Engineer: The target is a bacterial short subunit dehydrogenase, possibly just one domain of it: MAKTIFITGATSGFGKLWTEALLQRGYNVVATSRKANAFTALSEKYGDQLLPLQLDITDREAVFAAVNKASEHFGQLDVVINNAGYGVFGAVEEIG

The starting minibinder is: DILKEFSEKYPEFGVIIKEGDIIKYLITVLYFGNNAYIYIWNLDEEEPDPEVIKYDVSSEEKKKEFFEFVIDIVEKLLKENN

Folding the sequences together gives this model.
């Protein structure tokens, strides 16, 4: 039963390296970035293991929606990595 | 509320590790100078006292090592949930 990891800022700095490292380790990954189409190559390589989301972390409603979508998609979230900073943990705490 | 307080104090990077719907561990990081200070909080404890690890992040190579080190911590804590 694969664990699910939600990661913000997944295309900035080392975030993309983290995303691929987590996928290689067998985790389901929800990867977020402000950039559209930032995960095309990883999606082709890892298929259904990766759920890419475009997300502006300063938009509280969008963060809420992304966390809900991630949890519904894989059935649970086990780890939340806030690499983009600010605000995201509050939405996760509220959703459960 | 608890995570909001930690986000305000440690705004740059953090990791939540859950067991079911319960948030069990929190990893927070403060960057100061050329170092990252990793705080590992066990939230099952009534008065958590975090483990603190200092890590050199002065170069791109060391930043890559740091991120892999944090992933290894996450995996260790996930195994402890089992």
């Amino acid at each position: 039963m694969a664990k699910t990891i939600f990661i913000t800022g997944a295309t900035s700095g080392f975030g993309k390296l983290w995303t691929e490292a987590l996928l290689q380790r067998g985790y389901n990954v929800v990867a977020t970035s402000r950039k559209a189409n930032a995960f095309t190559a990883l999606s082709e390589k890892y298929g259904d293991q990766l759920l890419p989301l475009q997300l502006d972390i300063t938009d509280r409603e969008a963060v809420f929606a992304a966390v809900n979508k991630a949890s519904e998609h894989f059935g649970q979230l086990d780890v939340v990595i806030n690499n983009a900073g600010y605000g995201v943990f509050g939405a996760v705490e509220e959703i459960g | 509320d608890i995570l909001k307080e930690f986000s305000e104090k440690y705004p740059e990077f953090g990791v939540i590790i859950k067991e079911g719907d319960i948030i069990k561990y929190l990893i927070t990081v403060l960057y100061f100078g050329n170092n990252a200070y990793i705080y590992i909080w066990n939230l099952d404890e009534e008065e958590p006292d975090p483990e603190v690890i200092k890590y050199d992040v002065s170069s791109e190579e060391k930043k890559k090592e740091f991120f892999e080190f944090v992933i290894d911590i996450v995996e260790k804590l996930l195994k402890e949930n089992n």

Analyst: All structures and binding outcomes here are computational estimates, and none has been measured.

Engineer: The first design puts leucine in place of Lys63 and histidine in place of Lys64, in the binder's second helix. What happens?

Analyst: Lys63 rests against the target's Phe14, while Lys64 grazes Phe14 and Leu17. Predicted binding is unchanged. Leu63 keeps the Phe14 contact and His64 meets Leu17, so leucine's carbons probably just substitute for lysine's stem.

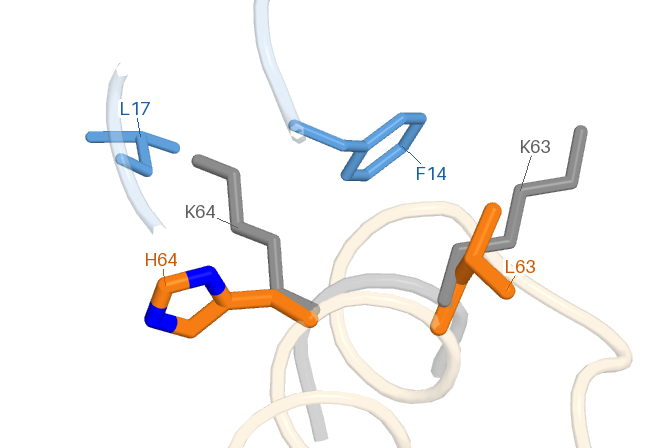
Leucine in place of Lys63 and histidine in place of Lys64 near Phe14 and Leu17, with old side chains gray, new ones orange and target residues blue. Throughout, dashed lines are the polar contacts of just the one model drawn; the text goes by what most predictions agree on, which may be fewer bonds.

Engineer: What about leucine in place of Ile16, with glutamate in place of Lys64?

Analyst: Ile16, in the binder's first strand, pairs its backbone with the target's Val80 and touches Phe89 and Val92; Lys64 is marginal. The score holds level. Leu16 reproduces those contacts, as a similar hydrophobic residue might, and Glu64 finds no lasting partner.

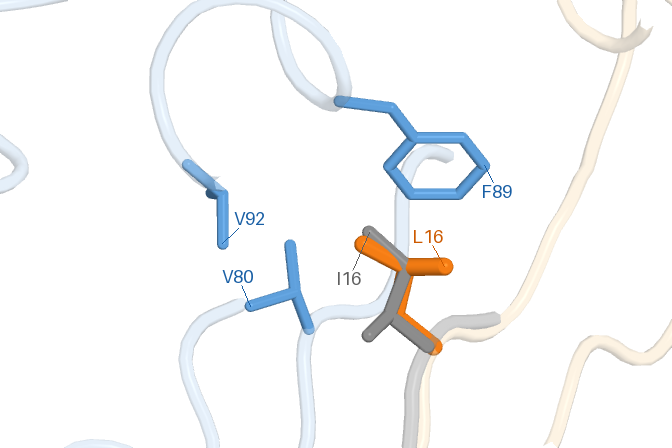
Leucine in place of Ile16, with the target's Val80, Phe89 and Val92.

Engineer: And valine in place of Ile2, with alanine in place of Gly14?

Analyst: Ile2, in the first helix, brushes the target's Glu93, and Gly14 makes a backbone hydrogen bond to its Asn82. This is predicted to bind about as well as the parent. Ala14 keeps the bond and reaches the target's Phe89, but binder Leu26 loses that ring, perhaps offsetting the gain.

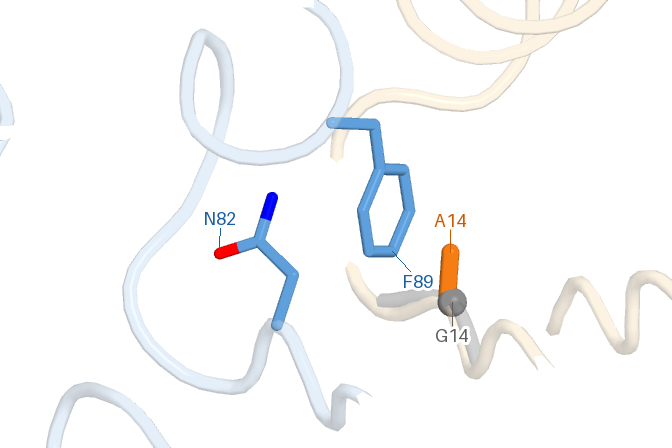
Alanine in place of Gly14, with the target's Asn82 and Phe89.

Engineer: How about glutamine in place of Glu12 and leucine in place of Ile71?

Analyst: Glu12 skims the target's Asn82, Asn83 and Gly85; Ile71, in the second helix, lies against its Trp18, Leu22 and Arg25. The prediction hardly moves. Gln12 stays peripheral, and Leu71 loses Arg25 but still covers Trp18 and Leu22, which is apparently enough.

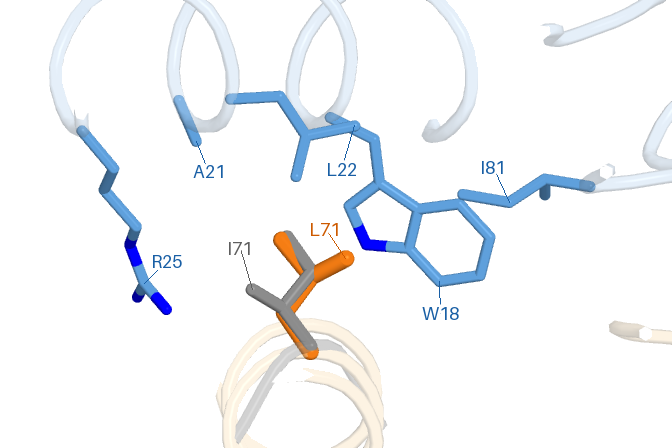
Leucine in place of Ile71, near the target's Trp18, Leu22 and Arg25.

Engineer: What comes of asparagine in place of Leu26 and methionine in place of Glu75?

Analyst: Leu26, in the second strand, contacts the target's Phe89. Glu75 forms a salt bridge with its Arg25 and a hydrogen bond with Tyr27. The design is predicted to bind more weakly. Met75 touches both residues but makes neither polar bond, and Asn26 scarcely reaches Phe89. Either loss could be responsible.

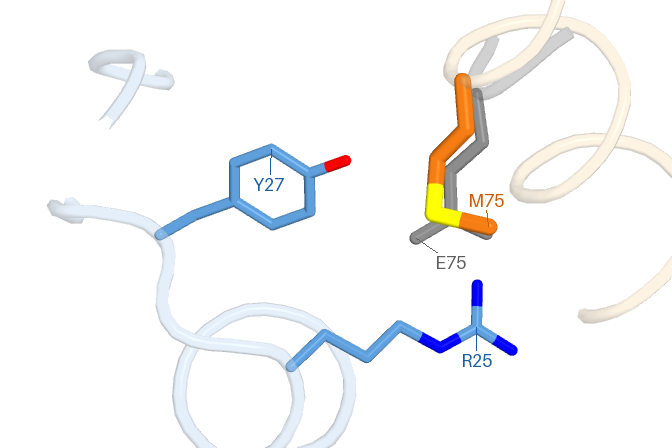
Methionine in place of Glu75, with the target's Arg25 and Tyr27.

Engineer: Suppose it's threonine in place of Glu75, with isoleucine in place of Leu78?

Analyst: Glu75 holds those same bonds, and nearby Leu78 sits against the target's Tyr27 and Val79. By the score, it's a tie. Thr75 hydrogen-bonds to Arg25, and Ile78 adds the target's Lys3 to the old contacts. A neutral polar partner for the arginine may therefore suffice.

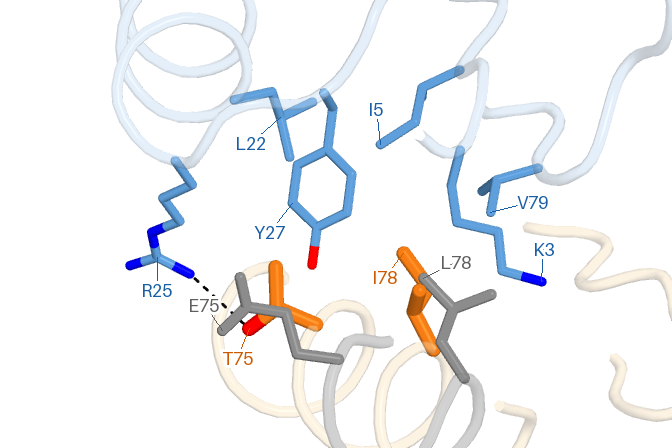
Threonine in place of Glu75 and isoleucine in place of Leu78, near the target's Arg25, Tyr27 and Val79.

Engineer: What about methionine in place of Ile2 and arginine in place of Lys4?

Analyst: Both old residues only graze the target's Glu93. Predicted binding stays the same. Neither replacement makes a steady contact, suggesting these positions contribute little directly.

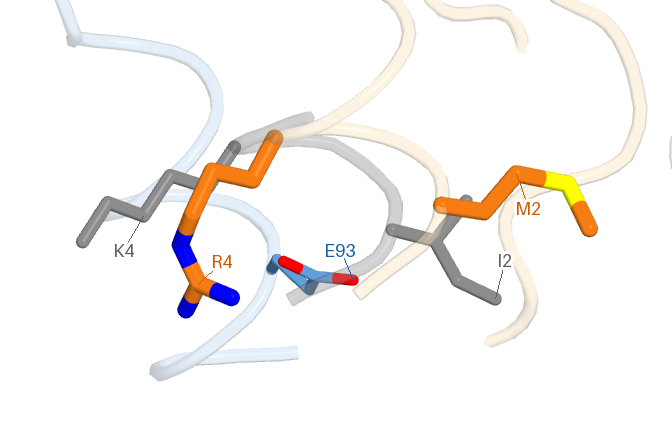
Methionine in place of Ile2 and arginine in place of Lys4, with the target's Glu93.

Engineer: And serine in place of Lys4, with isoleucine in place of Val15?

Analyst: Lys4 is at the fringe, while Val15, in the first strand, rests on the target's Ile81. This design is predicted to bind more tightly and becomes the parent. Ile15 retains Ile81, and Ser4 brushes the target's Gly90. Elsewhere, binder Ile16, Phe66 and Phe67 gain side-chain contact with the target's Val80, Phe14 and Ala21, respectively. The larger strand residue may improve the fit, though neither mutation is isolated.

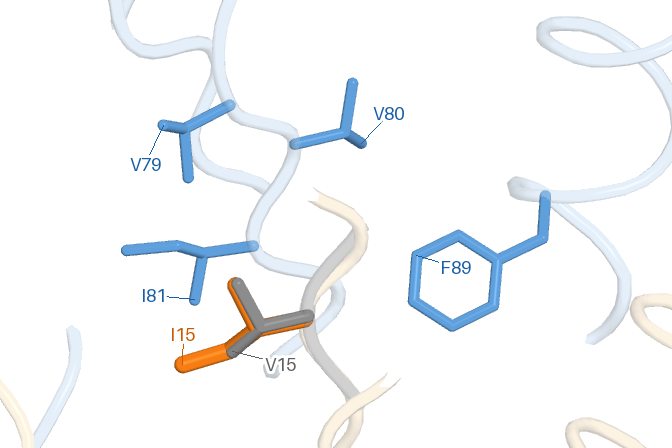
Isoleucine in place of Val15, near the target's Val79, Val80 and Ile81.

Engineer: On that parent, what of leucine in place of Ile16 and valine in place of Ile23?

Analyst: Ile16 touches the target's Val80, Phe89 and Val92, and Ile23, in the second strand, touches its Glu93. No real change is predicted. Leu16 preserves the backbone pairing, while the shorter Val23 lets go of Glu93, a contact that seems dispensable.

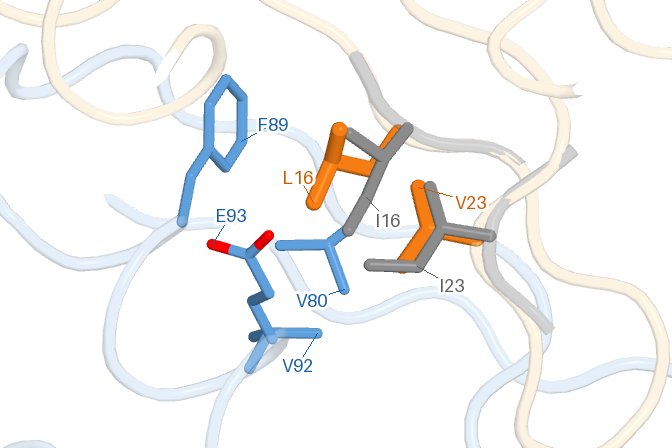
Leucine in place of Ile16 and valine in place of Ile23, with the target's Val80, Phe89, Val92 and Glu93.

Engineer: How about valine in place of Ile71 and methionine in place of Glu75?

Analyst: Ile71 contacts the target's Trp18 and Arg25, and Glu75 bonds to Arg25 and Tyr27. The pair is predicted to diminish binding sharply. Val71 reaches only Trp18, Met75 lacks the polar bonds, and binder Phe66 and Phe67 shed contacts. Weakening both grips on Arg25 plausibly loosens the helix.

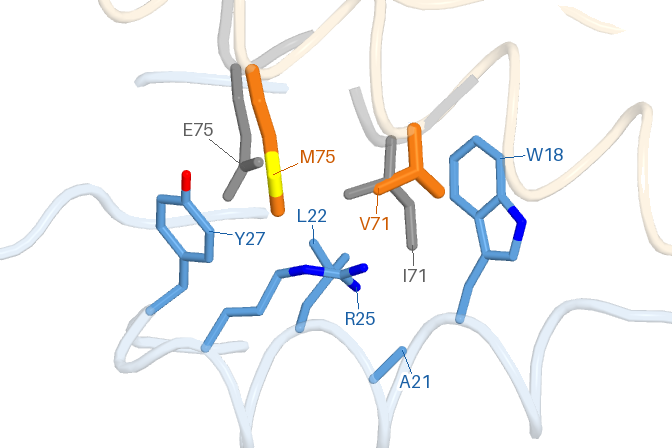
Valine in place of Ile71 and methionine in place of Glu75, near the target's Trp18, Arg25 and Tyr27.

Engineer: What happens with leucine in place of Ile17 and isoleucine in place of Leu26?

Analyst: Ile17 lies against the target's Val79, and Leu26 now only skims its Phe89. The result is inferior by the score. Leu17 makes only glancing contact with Val79 and Asp78, and Ile26 has no steady partner. Isoleucine, branched close to the backbone, may suit strand position 17 better, but the blame could be shared.

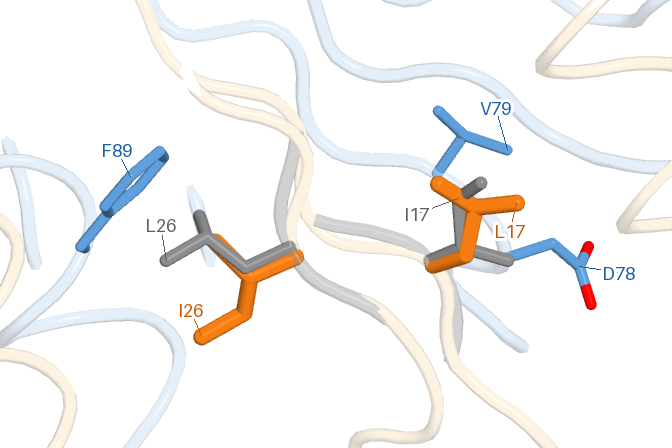
Leucine in place of Ile17 and isoleucine in place of Leu26, with the target's Asp78, Val79 and Phe89.

Engineer: And lysine in place of Leu26, with glutamate in place of Val74?

Analyst: Leu26 has that faint Phe89 contact; Val74, in the second helix, meets the target's Val79. This is predicted to bind far worse. Glu74 still touches Val79, probably at the cost of burying a charge among hydrophobic groups. Lys26 makes no steady contact and may also contribute.

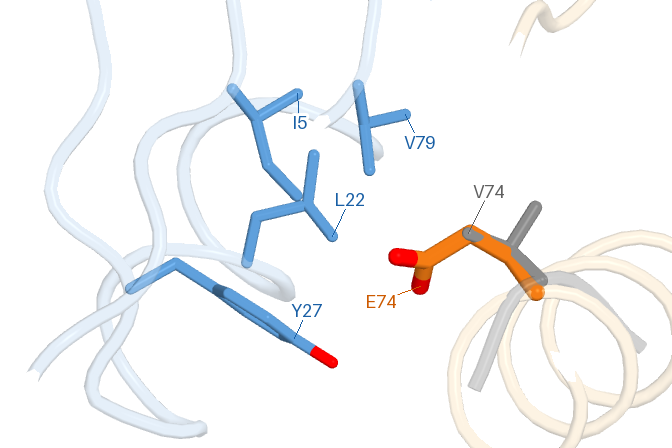
Glutamate in place of Val74, near the target's Ile5, Leu22, Tyr27 and Val79.

Engineer: What about valine in place of Phe13 and alanine in place of Phe67?

Analyst: Binder Phe13 touches the target's Trp18, Ile81 and Asn83, while Phe67 spans its Phe14, Leu17, Trp18 and Ala21. Together the mutations are predicted to boost binding, and both carry forward. Val13 keeps only Trp18. Ala67 loses Ala21 but hydrogen-bonds to Trp18 through its backbone. Removing the rings may relieve crowding around that tryptophan, although neither mutation can be credited alone.

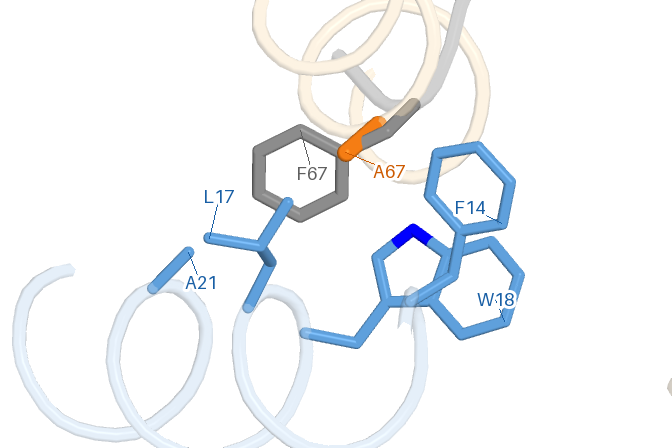
Alanine in place of Phe67, with the target's Phe14, Leu17, Trp18 and Ala21.

Engineer: How does leucine in place of Ile16 fare with glycine in place of Lys24?

Analyst: Ile16 pairs with the target's Val80; Lys24, in the second strand, has no steady target contact. The design is predicted to bind worse. The binder docks differently, with Leu16 against the target's Val63 and Gly24 backbone-bonded to its Leu77. Earlier parents tolerate Leu16, so the flexible glycine is the likelier cause.

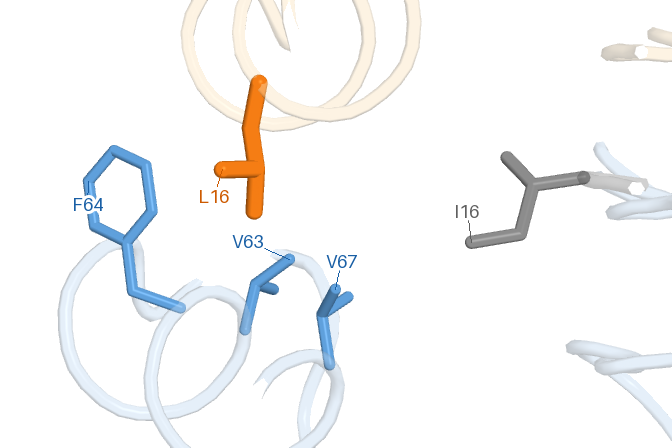
Leucine in place of Ile16 near the target's Val63, Phe64 and Val67, with the old binder laid onto the new pose.

Engineer: What of arginine in place of Glu12 and lysine in place of Ile71?

Analyst: Glu12 grazes the target's Asn82 and Asn83, and Ile71 nestles among its Trp18, Ala21, Leu22 and Arg25. Predicted binding is much weaker. The pose changes, leaving Lys71 near Arg25 and Arg12 brushing the target's Val88. Charge repulsion and lost hydrophobic contact at position 71 are the likely causes, though Arg12 may play a part.

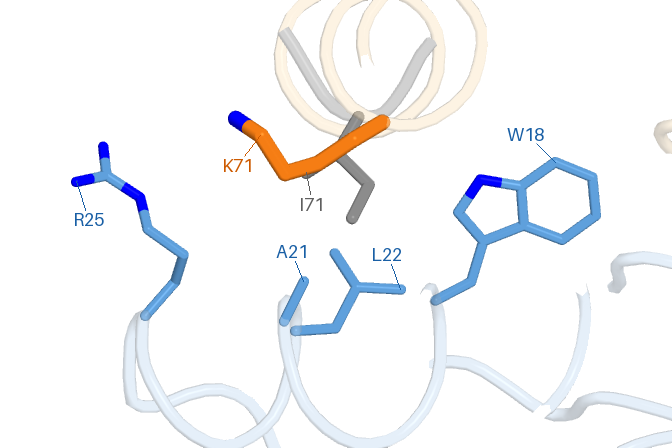
Lysine in place of Ile71, with the target's Trp18, Ala21, Leu22 and Arg25.

Engineer: And phenylalanine in place of Gly14, with methionine in place of Leu26?

Analyst: Gly14 bonds to the backbone of the target's Asn82, and Leu26 skims its Phe89. The score is essentially unchanged. The binder's new Phe14 keeps the bond and leans on Asn82, while Met26 has no steady contact. Position 14 appears to have room for bulk.

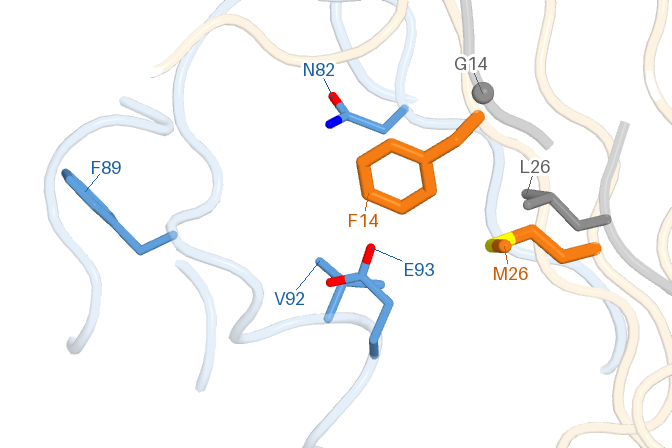
Phenylalanine in place of Gly14 and methionine in place of Leu26, near the target's Asn82 and Phe89.

Engineer: What about aspartate in place of Glu12 and lysine in place of Gly14?

Analyst: Glu12 sits loosely by the target's Asn82 and Asn83, and Gly14 supplies the backbone bond to Asn82. This design is superior by the score and becomes the parent. Asp12 stays peripheral; Lys14 keeps the bond and reaches the target's Phe89. Its long stem may help cover the ring, but alanine also reaches Phe89 without a gain, so contacts don't fully explain the result.

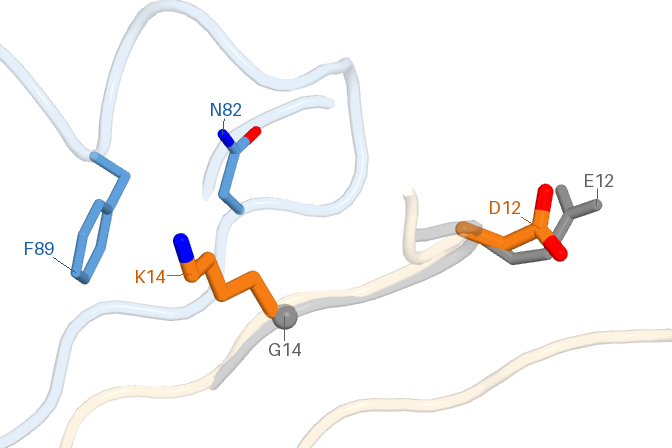
Aspartate in place of Glu12 and lysine in place of Gly14, with the target's Asn82 and Phe89.

Engineer: Which design is best overall?

Analyst: That one, which is predicted to bind far more tightly than the start, with a confidently modelled interface. It carries Ser4, Asp12, Val13, Lys14, Ile15 and Ala67: DILSEFSEKYPDVKIIIKEGDIIKYLITVLYFGNNAYIYIWNLDEEEPDPEVIKYDVSSEEKKKEFAEFVIDIVEKLLKENN

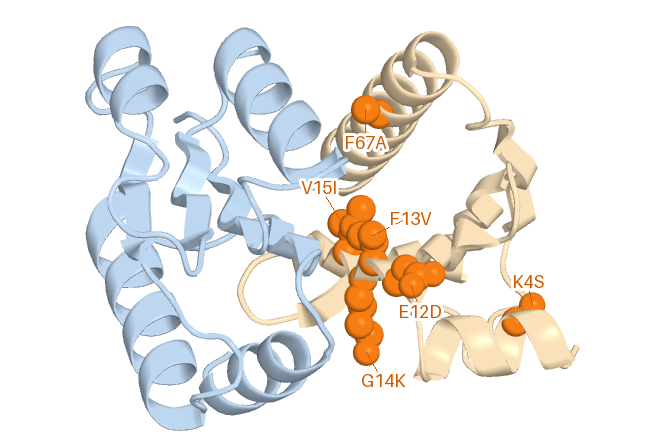
The final complex, with the target pale blue, the binder pale orange and side chains that differ from the start as orange spheres.

Engineer: So what does this target want from a binder?

Analyst: The predictions favor a strand whose positions 14, 16 and 18 pair backbones with the target's Asn82, Val80 and Asp78. Isoleucines at 15 and 17 cover its Ile81 and Val79, isoleucine or leucine at 16 meets Phe89, and lysine at 14 does well alongside aspartate at 12.

They also favor a helix with isoleucine or leucine at 71, hydrophobic residues at 74 and 78, and small side chains at helix position 67 and strand position 13 together, around the target's Trp18. Binder Glu68, Asp72 and Glu75 complement its Arg25, and position 75 seems to need a hydrogen-bonding side chain.

Avoid charges at 71 or 74, methionine at 75, leucine at 17 and glycine at 24, remembering that each is seen only alongside another mutation.